Binding a helical surface of 5-formyltetrahydrofolate cyclo-ligase

A surface that mixes greasy side chains with charged groups and exposed backbone poses a chemical problem: a binder must cover the hydrocarbon without leaving polar atoms short of partners. The site here is such a surface, formed mainly by helices of 5-formyltetrahydrofolate cyclo-ligase from Flavobacteriales. All structures and binding changes that follow are computational predictions, not experimental observations.

The target sequence is: MNKRKIRLKYKSKRSSITEIERDENSINIANNCLKLPIWKLSNYHIFLPIEDKIEVNTEFLIYILHGKDKTIVVPKVLDKGAEMTHLLLQDNTTLKVSKYGVPEPVSGIEIAPSEIDVVFVPLLAFDELGNRVGYGKGYYDRFLTICREDTVFIGLSFFTPEAIIPFEKTDIPLNFCVTPHKIYTFKNNFIK

The starting design, a 64-residue minibinder, is: MRRFRYRSRKDRGEYSERDPLYAFALDEGPTLYVFPDGVLVVNEDDEIVRFKRLFAFFRRRFRR

The two are predicted to dock like this:
Amino acid sequence: MNKRKIRLKYKSKRSSITEIERDENSINIANNCLKLPIWKLSNYHIFLPIEDKIEVNTEFLIYILHGKDKTIVVPKVLDKGAEMTHLLLQDNTTLKVSKYGVPEPVSGIEIAPSEIDVVFVPLLAFDELGNRVGYGKGYYDRFLTICREDTVFIGLSFFTPEAIIPFEKTDIPLNFCVTPHKIYTFKNNFIK
Amino acid sequence: MRRFRYRSRKDRGEYSERDPLYAFALDEGPTLYVFPDGVLVVNEDDEIVRFKRLFAFFRRRFRR
């Protein structure tokens, strides 16, 4: 199955999830994330939750990160290309909904990708090898390539993996993917 | 779930005890309790180790 068909399949599956199910599943994902071997690290990159329910509701993970006194970094999409900047989330951070429907900080301290220890990666689907399919815009594909080799990449998914997804040699695989019911650990977990 | 009464200021200047919205057992023994206005980290002896206000956008966006 090609990536286009996979995107259509999983966008359809997502549309059947109720708001209550989204939040229950997202809480279960957050609880499973607590079991990951990451919590000695300091700087965490995470996408903000959105109202249209396209993605996992990350508010619960953000509560956990905040309570653990971790540094929280959030993406801001730039107007051209598949580029993002990465901004520190602070108590006084003002958010504005972007033209893509995503909450983004209006301004803030920029954090270089090389300073990030953990990235929570949005996706539509993943496979048993740690490959993923995103929304087709390439934002995370570009972002992950400029992170450190020891940065931990964690997918968040409502659904179980595909057996295999088409991938390119240059694609950056996940180290973990967390669903409401299971933590998937991939062989490349101690990459490089 | 432990009953952990957190006092918060109401708009009229009164305080009330509240049940938490969520609770998460953290990996080293403490529990995180989430309230509409903040998060509390409580150790195994029921002592508050940390309190942090929620980010302003979460208070408005998720608690209407």

The binder lays its strands against the target's helices and adds contacts from loops and a helix of its own. Each step modifies the baseline, meaning the best design so far, and is compared with it.

Step 1 is Arg12Asp+Arg18Glu, and predicted affinity rises. Both binder positions lie in loops and make no steady target contact before or after. Elsewhere, binder Leu32 trades target Tyr63 and Ile64 for Gly67, and binder Lys52 loses a hydrogen bond to the backbone of target His66. These shifts do not obviously explain the gain, and neither substitution can be credited alone. The pair joins the baseline.

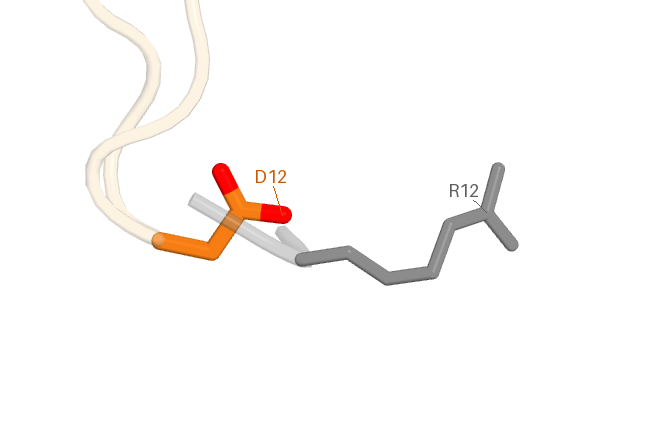
Arg12Asp, with the old binder laid onto the new pose, the old side chain gray and the new one orange; target residues, blue in close-ups, are too distant to be drawn. Dashes in these pictures mark polar contacts in a single prediction; the description keeps to bonds found in a majority of the models.

Step 2, Phe55Pro, makes predicted affinity fall sharply. From its binder loop, Phe55 packs against target Ile62, His66, Ile72, Leu89, Gln90 and Asp91. With proline, the binder cannot be placed with confidence, so its new contacts are uncertain. Proline's small ring probably cannot fill the same space, and it also restricts the backbone.

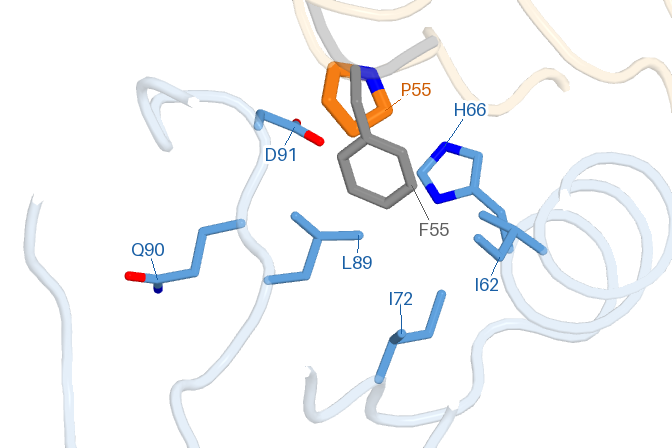
Phe55Pro with target Ile62, His66, Ile72, Leu89, Gln90 and Asp91.

With Glu14Val+Phe55Pro in step 3, predicted affinity falls a long way. Binder loop position 14 has no steady target contact as either residue, while Pro55 keeps only target Asp91 from the phenylalanine's partners. Binder Leu32 and Val39 pick up target Ile64 and Gly67, respectively, but binder Phe58 loses target Glu59. Given step 2, the proline is the likely cause.

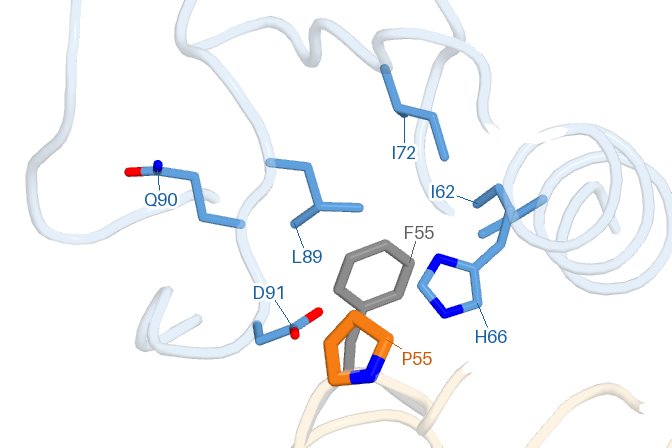
Phe55Pro with target Ile62, His66, Ile72, Leu89, Gln90 and Asp91.

Step 4 tries Leu54Val, and predicted affinity falls. Leu54, in the same binder loop as Phe55, rests against target Tyr63, whereas valine only grazes it. Both are hydrophobic, but valine is a carbon shorter, so the problem is probably reach. A new contact between binder Phe57 and target Pro103 does not make up the difference.

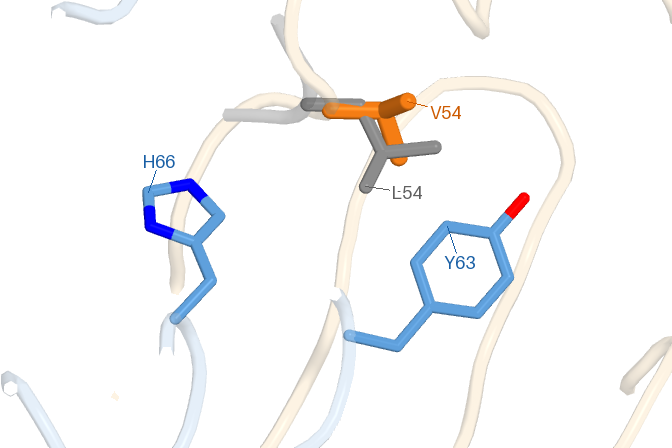
Leu54Val with target Tyr63 and His66.

For Pro20Ala, step 5, predicted affinity rises. Neither residue at this binder loop position makes steady contact with the target, but binder Leu32 regains its packing against target Ile64. Releasing proline's backbone restriction may let the nearby strands settle differently, although the contacts cannot establish this. Ala20 is carried forward alongside Asp12 and Glu18.

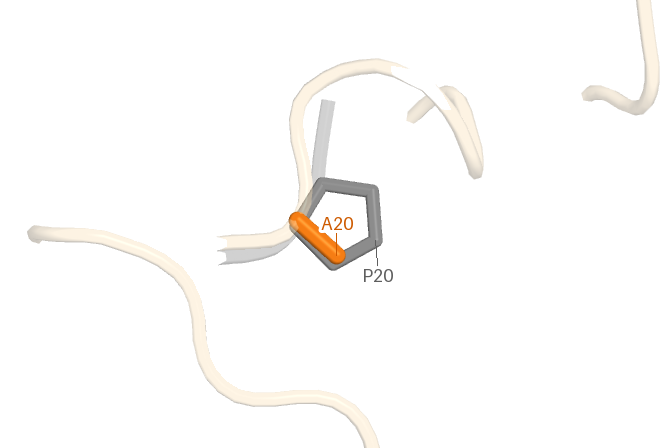
Pro20Ala, with no target residue near enough to be drawn.

Step 6 applies Phe55Pro to this baseline, and predicted affinity falls steeply. Of the target residues that surround the phenylalanine, proline packs only against Leu89. Binder Leu32 adds a contact with target Tyr63, evidently a poor exchange for the aromatic ring.

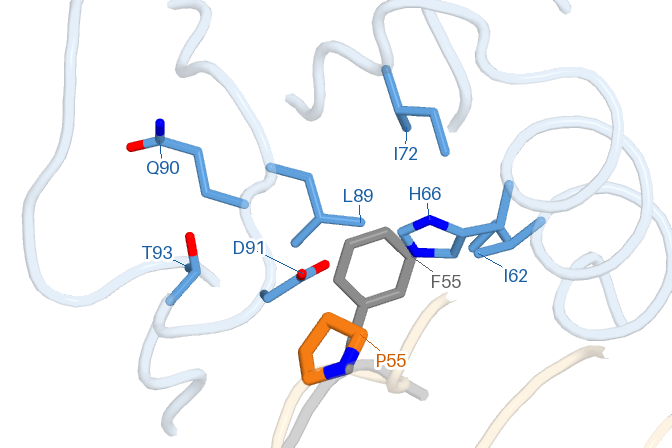
Phe55Pro with target Ile62, His66, Ile72, Leu89, Gln90, Asp91 and Thr93.

Step 7, Glu14Val, leaves predicted affinity about level. This binder loop position stays free of steady target contacts whether charged or hydrophobic. That supports attributing the loss in step 3 to the proline. The baseline keeps Glu14.

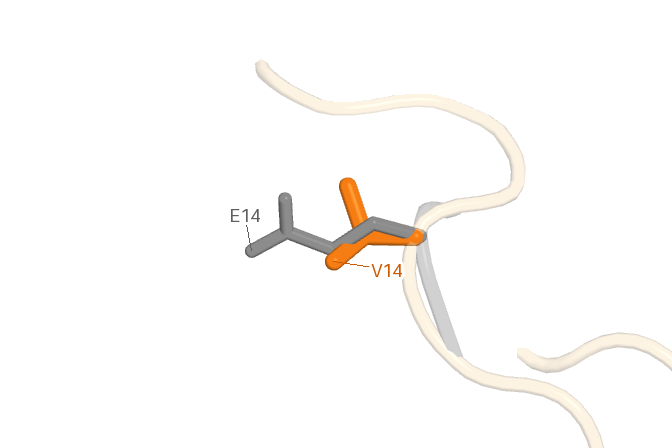
Glu14Val, with no target residue near enough to be drawn.

Phe24Tyr is step 8, and predicted affinity falls greatly. On the binder's first strand, Phe24 packs against target Ile27, Asn31, Phe60 and Ile64. Tyrosine retains Asn31 and Ile64 but loses Ile27 and Phe60. Its only addition is a hydroxyl, which needs room and is costly to strip of water. A reasonable inference is that this largely hydrophobic patch accommodates it poorly and pushes the ring aside.

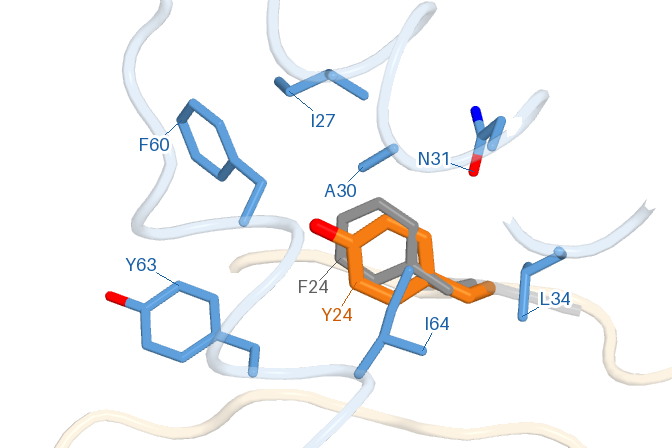
Phe24Tyr with target Ile27, Ala30, Asn31, Leu34, Phe60, Tyr63 and Ile64.

In step 9, Lys52Tyr, there is a large fall in predicted affinity. Lys52, on the binder's fourth strand, lies against target His66 and forms a salt bridge with target Asp69. Tyrosine packs on target His66 and Gly67 but has no positive charge to offer the aspartate. Binder Arg53 also loses its backbone hydrogen bond to His66, and binder Val39 leaves target Tyr63. The ring seems to cost both the charge pair and the local fit.

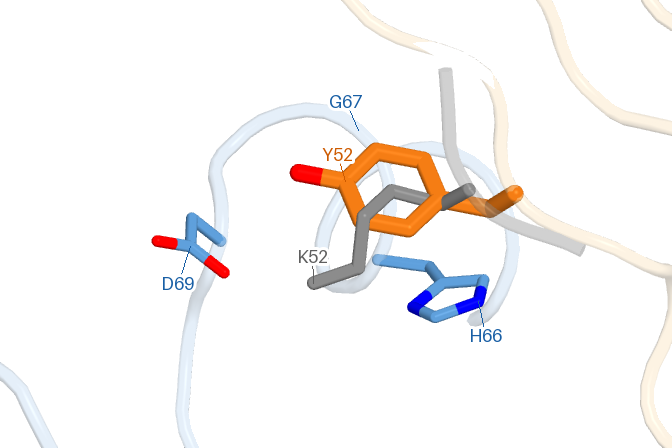
Lys52Tyr with target His66, Gly67 and Asp69.

Step 10 combines Tyr33Phe+Phe55Pro, and predicted affinity falls. Position 33, on the binder's second strand, has no steady target contact with or without its hydroxyl. Pro55 merely brushes target His66, Gln90 and Asp91, while binder Leu32 swaps target Ile64 for Tyr63. The loss is smaller than with the proline alone, for reasons the contacts do not reveal.

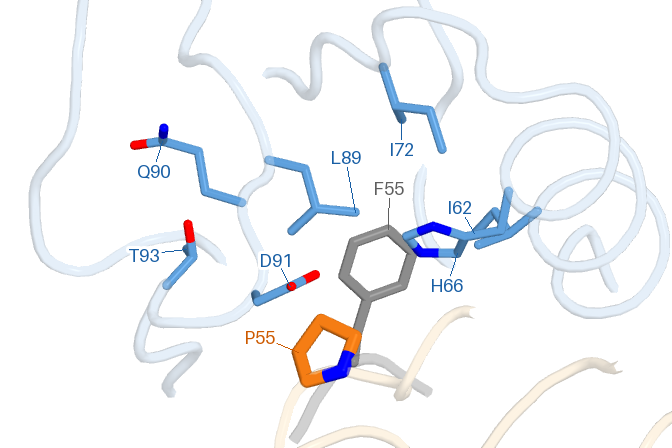
Phe55Pro with target Ile62, His66, Ile72, Leu89, Gln90, Asp91 and Thr93.

Under Arg3Ile+Glu47Arg, step 11, predicted affinity falls. Both positions are in binder loops, without steady target contacts in either version. The contacts therefore offer no explanation, and the two substitutions cannot be separated.

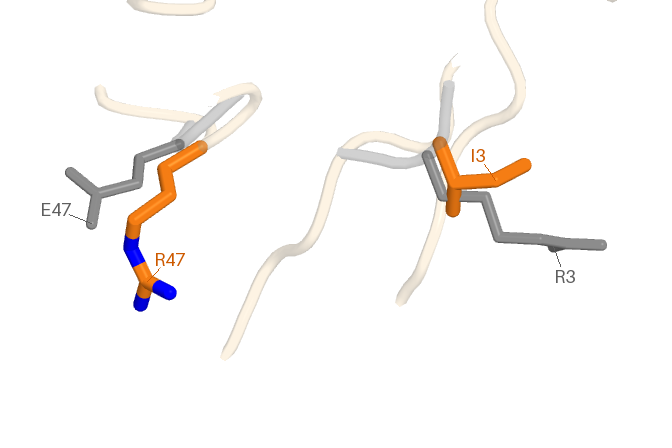
Arg3Ile and Glu47Arg, with no target residue near enough to be drawn.

Step 12 introduces Phe57Val+Phe58Arg, and predicted affinity falls. In the binder's helix, Phe57 covers target Leu95, and Phe58 packs against target Glu59, Ile62 and Tyr63. After the change, the binder shifts position: Val57 meets Tyr63 instead, and Arg58 finds no steady partner. Binder Leu32 gains target Tyr63, but binder Leu26 leaves target Leu34, and both the Lys52 salt bridge and the Arg53 backbone hydrogen bond disappear. The rings probably help seat the binder, though their separate contributions are unknown.

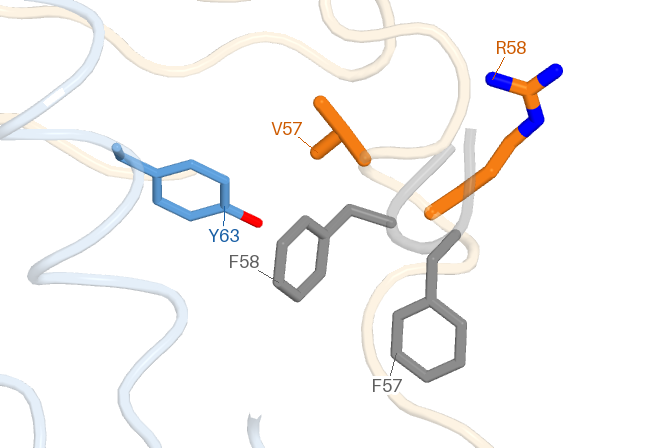
Phe57Val and Phe58Arg with target Tyr63, the old binder laid onto the new pose.

Step 13 tests Glu14Val+Phe55Pro with Ala20 now present, and predicted affinity falls heavily. Binder position 14 still has no steady partner. Pro55 only skims target Leu89, Gln90, Asp91 and Thr93, and binder Leu32 loses target Ile64. Proline's contacts vary between designs but never reproduce the phenylalanine's packing.

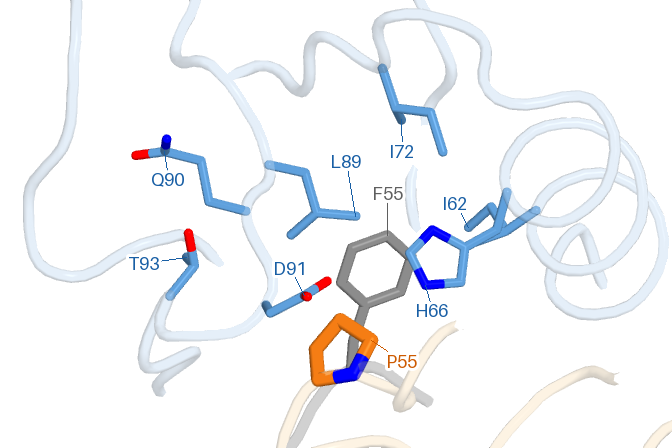
Phe55Pro with target Ile62, His66, Ile72, Leu89, Gln90, Asp91 and Thr93.

Step 14 is Leu26Arg+Arg61Asn, for which predicted affinity falls. At binder loop position 26, arginine still packs against target Leu34, as leucine does. In the binder's helix, the short, neutral Asn61 gives up the salt bridge that Arg61 makes with target Glu59. Binder Phe24 also exchanges target Asn31 for Ala30. The lost charge pair is a plausible cause, but so is a charge beside Leu34, and neither is tested alone.

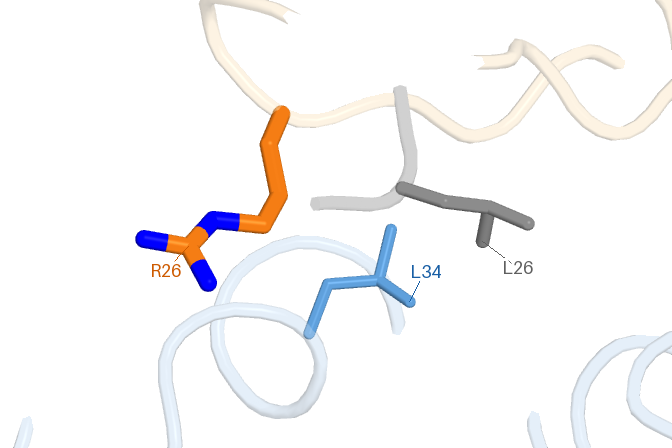
Leu26Arg with target Leu34, the old binder laid onto the new pose.

With Lys52Phe in step 15, predicted affinity falls markedly. The ring packs against target Tyr63, His66 and Gly67, but the salt bridge to target Asp69 is gone. Binder Tyr22 and Leu26 lose target Tyr63 and Leu34, respectively, and binder Leu32 moves from target Ile64 to Tyr63. Since both aromatics fare badly here, tyrosine's hydroxyl is unlikely to be the issue; lost charge, added bulk or both would fit.

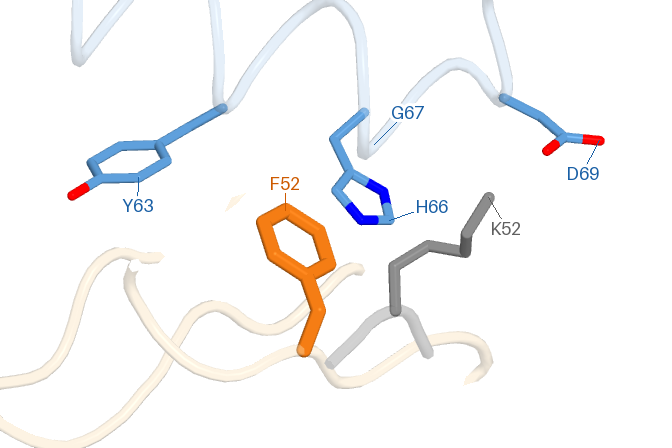
Lys52Phe with target Tyr63, His66, Gly67 and Asp69.

The best design is the baseline from step 5, carrying Arg12Asp+Arg18Glu+Pro20Ala. Its predicted affinity is far above that of the start and its interface is modelled with confidence, although none of these substitutions makes steady target contact.

Its sequence is: MRRFRYRSRKDDGEYSEEDALYAFALDEGPTLYVFPDGVLVVNEDDEIVRFKRLFAFFRRRFRR

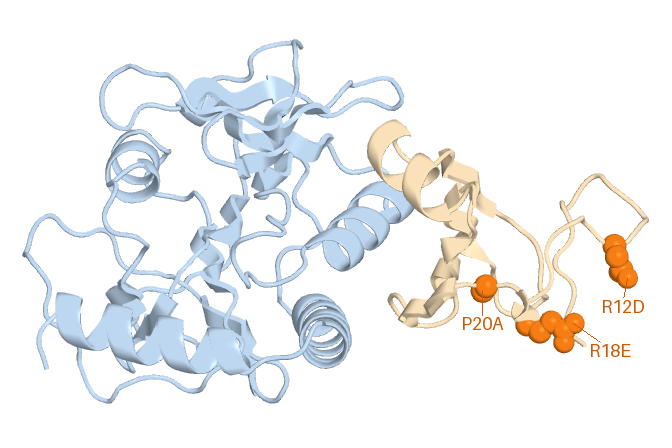
The whole final complex, with the target pale blue, the binder pale orange and side chains that differ from the start as orange spheres.

The predictions favor a binder that keeps large hydrophobic side chains on this site: Phe24 against target Ile27, Phe60 and Ile64, Phe55 among target Ile62, His66, Ile72 and Leu89, and Leu54 reaching target Tyr63. They also favor a flexible positive side chain at binder position 52, paired with target Asp69. Paired substitutions give weaker support for keeping binder Phe57 and Phe58 over target Leu95, Ile62 and Tyr63, binder Leu26 on target Leu34, and binder Arg61 beside target Glu59.

In the binder, the predictions argue against a ring hydroxyl at 24, an aromatic at 52, the shorter valine at 54 and proline at 55. The predicted gains come from loops outside the contact surface, with acidic residues at 12 and 18 together and alanine at 20, though step 11 shows that loop changes can also cost predicted affinity.